# Fitting a nanobody to a Paenibacillus acyl carrier protein

The site on this Paenibacillus acyl carrier protein poses a mixed chemical problem: hydrophobic side chains lie close to charged ones, across both helices and loops. A binder must cover nonpolar surface while compensating any polar group that it strips of water. Here the binder is a nanobody (VHH), whose recognition loops are CDR1, CDR2 and CDR3.

Target sequence: MELSKENIKQLISNVIEVTGEEGADTPLVIGDDVPLDTLGLDSMSFIRLILAIEQAFGIEFADEALMMENFETVNKIVEHVAKVTMVQPSP

Starting nanobody: QVQLQESGGGLVQAGGSLRLSCAASGSNIRLWIMGWYRQAPGKQRELVAHSISRLMTKYADSVKGRFTISRDNAKNTVYLQMNSLKPEDTAVYYCNAGTFTASGIEYSYWGQGTQVTVSS

Predicted complex (target, then binder):
């Protein structure tokens, strides 16, 4: 998967069950710096999100990176995925 | 098949300490929610502590500062260090493991429990 805010937001949307009205198809709007726990992300949803990210980008986060502050917002998630996927700059 | 085996329970004086262990078999516990729950007679089972990773832990308010959950992924084991024990900590303590498959299906596994009795 290509690393982008939109792709990260899609993974978040897939994990978070949005409680909506029957027949309403309202898109979930996720701000780049909005704390994800305000969207109902609990510990289970958070683990699902980590697994979804690891699968989508073919990565495995180090134990040191598995802390809530690294996955608090879309921007922080993008930052930490970029660190894992783009650690190897070409000379 | 995941199996959980608790150990380390017993009788202890108030103010004392115990260390509970939960050994998992059948899968590794990386990214599993490993937790300790307790149930006193006539009460509902309540969360004591859980661990998502070495650095991501949560505690019930009644045990914060006294109990420490830790995990050793290499040994496939989670621990509960219980310090400054009080008679109200008397309960059967259960290990719980929550996990997901590649398809996102959730599983929850329970150990058989270990009795902790704190005498005054």
């Amino acid at each position: 998967m290509e690393l982008s805010k939109e792709n990260i937001k899609q993974l978040i949307s897939n994990v978070i069950e949005v409680t909506g009205e029957e027949g309403a198809d309202t898109p979930l709007v996720i701000g780049d710096d909005v704390p994800l726990d305000t969207l109902g992300l609990d510990s289970m949803s958070f683990i699902r999100l980590i697994l979804a990210i690891e699968q989508a980008f073919g990565i495995e986060f180090a134990d040191e990176a598995l802390m809530m502050e690294n996955f608090e917002t879309v921007n922080k998630i993008v930052e930490h995925v970029a660190k894992v996927t783009m650690v190897q700059p070409s000379p | 098949q995941v199996q959980l085996q608790e150990s380390g329970g017993g009788l202890v004086q108030a103010g004392g300490s115990l260390r509970l262990s939960c050994a998992a078999s059948g899968s590794n516990i990386r990214l599993w929610i490993m937790g300790w729950y307790r149930q006193a007679p006539g009460k509902q089972r309540e969360l004591v502590a859980h661990s998502i990773s070495r650095l991501m832990t949560k505690y019930a308010d009644s045990v914060k500062g006294r109990f420490t959950i830790s995990r050793d992924n290499a040994k496939n084991t989670v621990y509960l260090q219980m310090n400054s024990l009080k008679p109200e900590d008397t309960a059967v303590y259960y290990c719980n493991a929550g996990t997901f498959t590649a398809s996102g299906i959730e599983y929850s596994y329970w150990g058989q429990g270990t009795q902790v009795t704190v005498s005054s």

However plausible, the structures and binding effects described here are predictions, not measurements. Residues are numbered sequentially along each chain, without an antibody numbering scheme.

## CDR3 and the helical surface

Trial 1 makes the substitution G98Q in CDR3 and comes out ahead of the start in the prediction. The starting nanobody has no reliable placement on the target, whereas this variant does, with Q98 just grazing target M44. So faint a contact hardly explains the gain, though replacing flexible glycine may steady the loop. The variant becomes the running best.

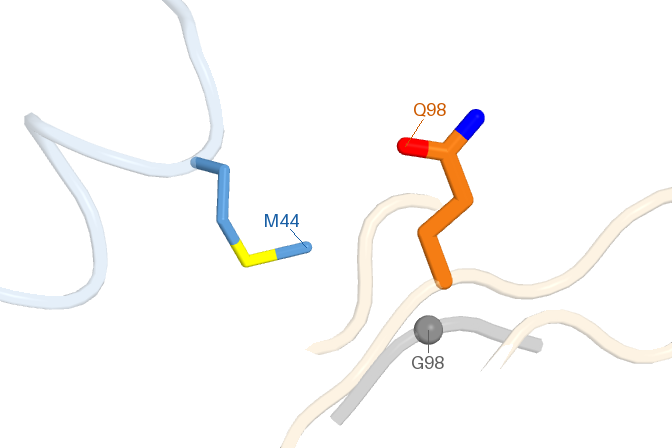
G98Q beside target M44, with the old side chain gray, the new one orange and the target's residues blue. The close-ups each come from a single predicted structure, whose polar contacts are dashed; the text counts only contacts that most of the models share.

## CDR2 and its neighboring loops

Trial 2, S53R in CDR2, is predicted to impair binding. Serine rests against target L66 and hydrogen-bonds to its backbone. With arginine the binding geometry becomes uncertain, perhaps because a long, charged side chain cannot reproduce that close fit.

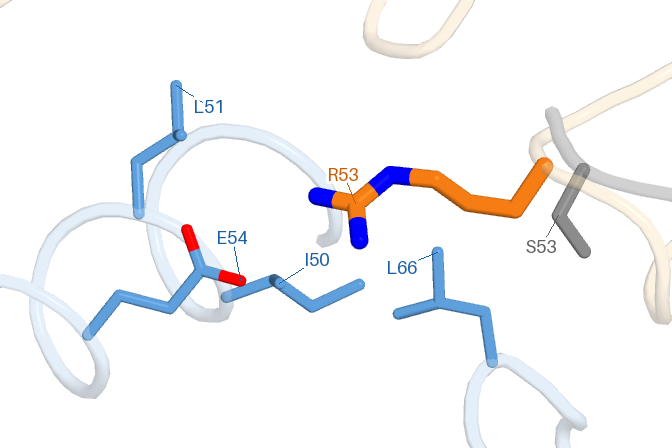
S53R laid onto the earlier design's pose, with target I50, L51, E54 and L66.

In trial 3, I52P in CDR2 brings a large predicted loss. Isoleucine lies against target S43 and I47, and the proline variant cannot be placed reliably. Proline has less reach and restricts the backbone, either of which could disturb this packing.

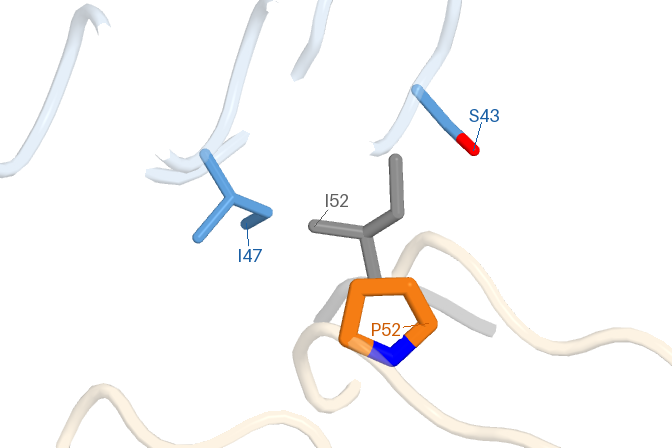
I52P with target S43 and I47.

Trial 4 pairs M56L in CDR2 with F100Y in CDR3 and underperforms in silico. Methionine contacts target L66, M67 and M68, while phenylalanine covers target M44, I47 and R48. The variant has no clear binding mode. Leucine's branching or tyrosine's hydroxyl might suit these largely nonpolar patches poorly, but this trial cannot separate them.

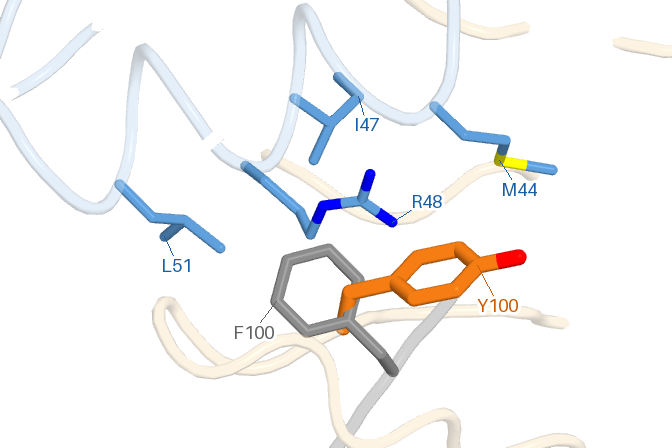
F100Y among target M44, I47, R48 and L51.

Trial 5, combining I52H and F100K, comes out far behind in the prediction. Both original side chains touch target I47, and no dependable complex emerges once they are replaced. Adding polarity over a hydrophobic helix face is a likely cost, although each substitution's share is unknown.

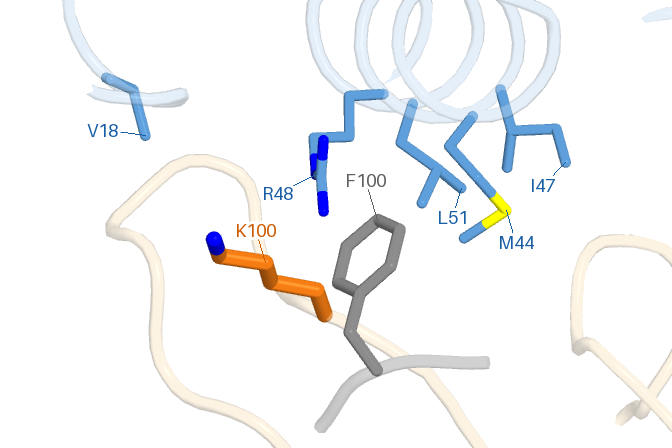
F100K with target V18, M44, I47, R48 and L51.

Trial 6 tests I33L in CDR1, and the result is a predicted loss. Isoleucine reaches target S43, M44 and I47, but leucine keeps only M44. Binder H50 also loses its hydrogen bond to target S43, and binder S53 its hold on target L66, while binder L55 picks up target L66 and M68. Moving a side-chain branch seems enough to shift the neighboring loop.

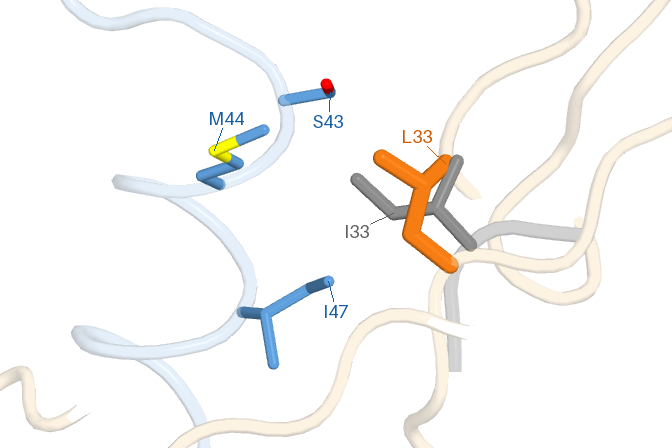
I33L beside target S43, M44 and I47.

Trial 7 joins L31E in CDR1 to S53R and is predicted to impair binding severely. In the running best, leucine nestles against target I50, L51 and L66, and serine bonds to the backbone of that same L66. The variant's placement is unresolved. Because S53R alone costs less, L31E probably adds harm by bringing a charge into a hydrophobic patch.

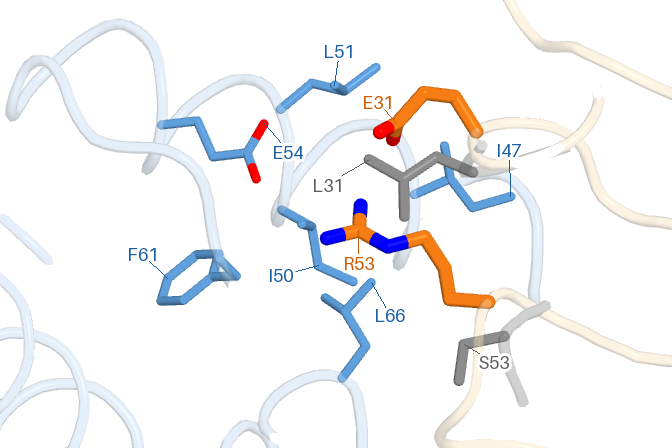
L31E and S53R overlaid on the earlier pose, with target I47, I50, L51, E54, F61 and L66.

With M56Y, trial 8 comes out behind in the prediction. Methionine's packing along target L66, M67 and M68 gives way to an uncertain arrangement. A rigid ring may follow this loop less well than a flexible chain does.

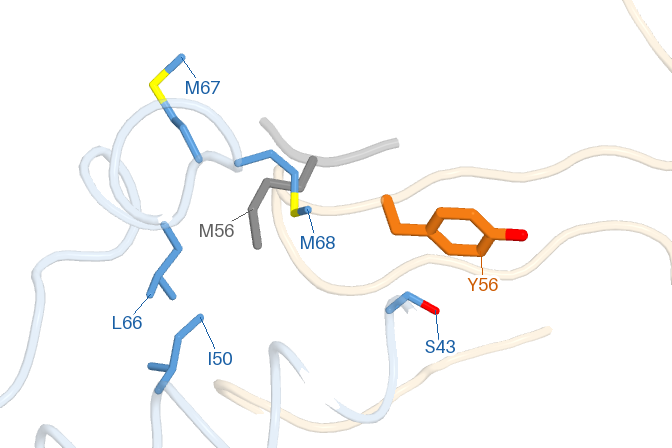
M56Y near target S43, I50, L66, M67 and M68.

## The acidic patch and the nonpolar surface beside it

Trial 9 introduces R30E in CDR1, for a large predicted loss. Arginine forms salt bridges with target E54 and E60 and a hydrogen bond to the backbone of target F61. The glutamate variant finds no convincing position, as would be expected if charge reversal turns attraction into repulsion.

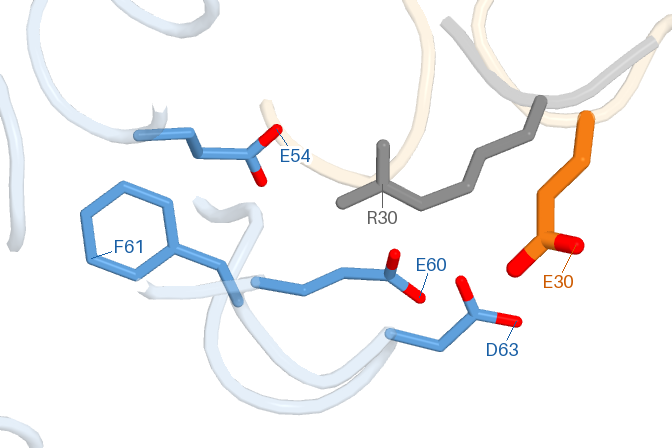
R30E laid onto the earlier pose, with target E54, E60, F61 and D63.

Trial 10, I52V, underperforms in silico. Where isoleucine meets target S43 and I47, valine leaves the complex poorly defined. Valine is only one carbon smaller, so this result, like that for proline, suggests that reach matters here.

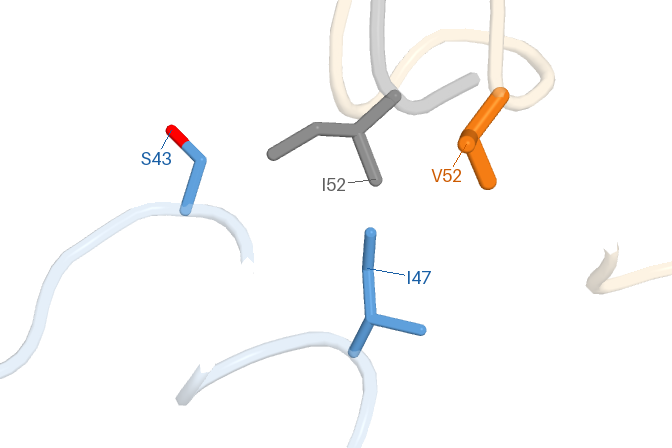
I52V next to target S43 and I47.

Trial 11 combines R30E with Q98N and falls far behind in the prediction. It replaces both the arginine that bridges to target E54 and E60 and the glutamine that brushes target M44, and no trustworthy pose remains. R30E alone already causes a large loss, so the effect of Q98N is unclear.

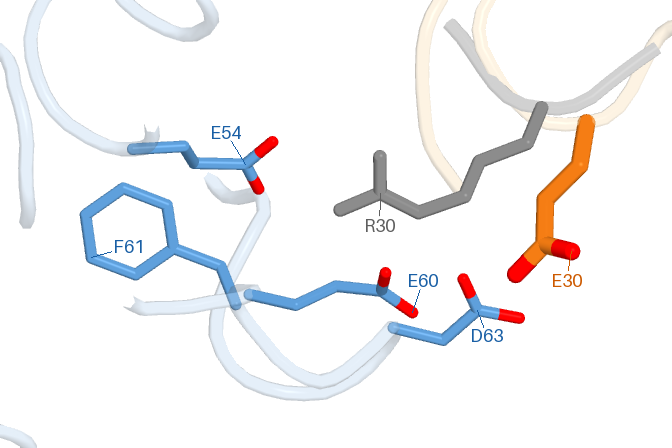
R30E superimposed on the earlier pose beside target E54, E60, F61 and D63.

In trial 12, M56L alone is predicted to impair binding. Methionine lies along target L66, M67 and M68, whereas the leucine variant cannot be positioned with confidence. Hydrophobicity alone appears insufficient here. This substitution could account for trial 4, leaving the effect of F100Y open. The running best still carries only G98Q.

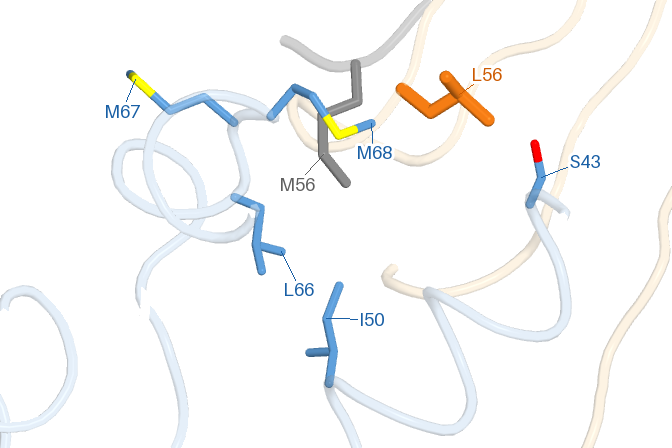
M56L overlaid on the earlier pose, with target S43, I50, L66, M67 and M68.

Trial 13 makes R54L in CDR2 and outperforms the running best by a wide margin in silico. Arginine only skims target E64, whereas leucine packs against target D63 and E64, and binder R30 gains a salt bridge to target D63. Binder L31 loses contact with target L66, as do binder I33 and H50 with target S43.

Removing a positive charge near acidic residues may seem costly, but this arginine forms no salt bridge. Leucine may fit the nonpolar parts of those side chains better while letting binder R30 approach target D63. R54L is carried forward.

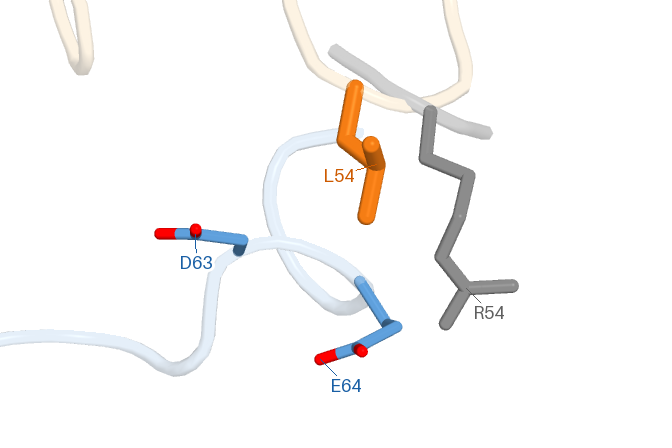
R54L beside target D63 and E64.

Trial 14 pairs R30Y with G104Q in CDR3 and gives a large predicted loss. Tyrosine hydrogen-bonds to target E54 and the F61 backbone and leans on target E54, E60 and L66, but the salt bridges vanish. Glutamine packs and hydrogen-bonds with target R48, which glycine scarcely reaches. Elsewhere, binder L31 regains target L66 and binder L55 loses target E64. The lost charge pairing plausibly outweighs the new contacts, though neither substitution is tested alone.

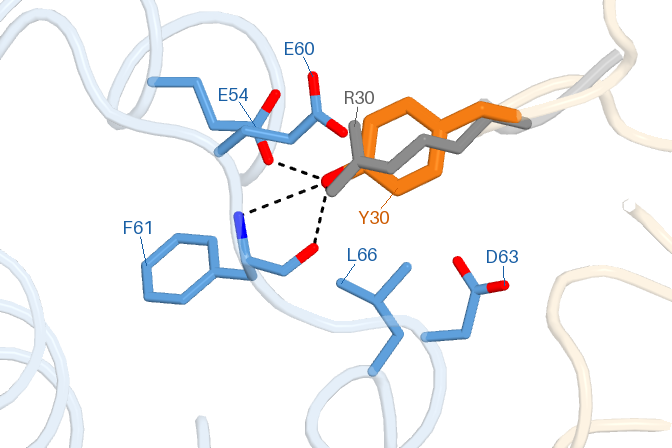
R30Y among target E54, E60, F61, D63 and L66.

## Along the target's helix and adjoining loop

Trial 15 combines A102V and Y107G in CDR3, for a predicted gain. Alanine makes only glancing contact with target L51 and Q55. Valine packs against target L51 and A52, and its backbone hydrogen-bonds to target R48. Binder I33 also recovers target S43. Fuller hydrophobic packing is an appealing explanation, but Y107G may contribute indirectly, even though neither residue at that position steadily touches the target. Both substitutions join the running best.

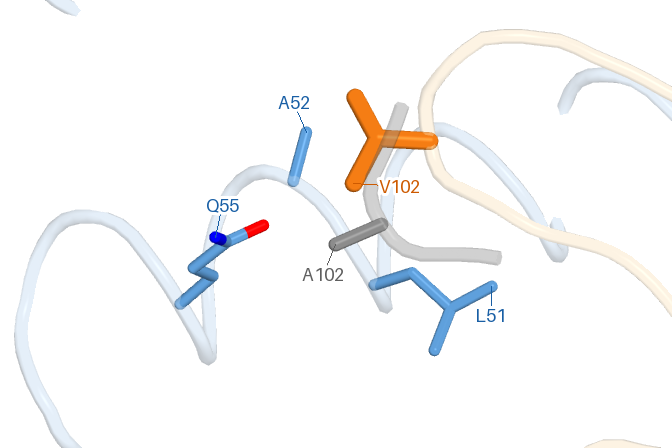
A102V with target L51, A52 and Q55.

Trial 16, S53L, comes out behind in the prediction. Leucine contacts target F46, I47 and L66 but gives up serine's hydrogen bond to the L66 backbone. Binder I33 loses target S43 and M44, and binder I52 loses target I47. As with arginine, extra bulk here seems to disrupt a close fit, and serine stays.

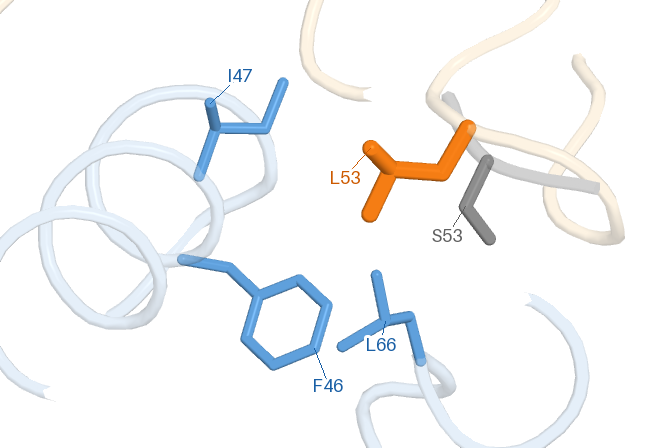
S53L beside target F46, I47 and L66.

## The interface as a whole

The overall best design carries G98Q, R54L, A102V and Y107G. It comes out far ahead of the start in the prediction, with a confidently modelled interface.

Final nanobody: QVQLQESGGGLVQAGGSLRLSCAASGSNIRLWIMGWYRQAPGKQRELVAHSISLLMTKYADSVKGRFTISRDNAKNTVYLQMNSLKPEDTAVYYCNAQTFTVSGIEGSYWGQGTQVTVSS

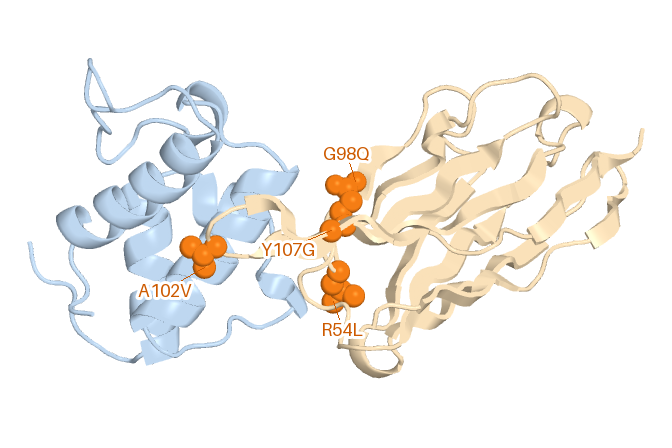
The final complex, with the target pale blue, the binder pale orange and side chains that differ from the start as orange spheres.

The predictions favor a broad hydrophobic contact with a well-placed positive charge beside it. Binder R30 supplies that charge, pairing with target E54, E60 and D63. Binder L31, I33, I52, F100, V102 and I105 cover the target's helical surface from S43 to A52. Along target D63 to M68, the favored binder residues are a small hydrogen-bonding serine at 53, leucine rather than arginine at 54 and flexible methionine at 56, supported by L55 and a hydrogen bond from framework N73 to target D63. Glutamine is preferred to glycine at binder position 98, despite little direct contact.

In the binder, the predictions argue against an acidic residue at 30, bulk at 53 and, more tentatively, charges over the hydrophobic helix face. They also favor keeping the shapes of I33, I52 and M56, since even conservative replacements at these positions are predicted to impair binding.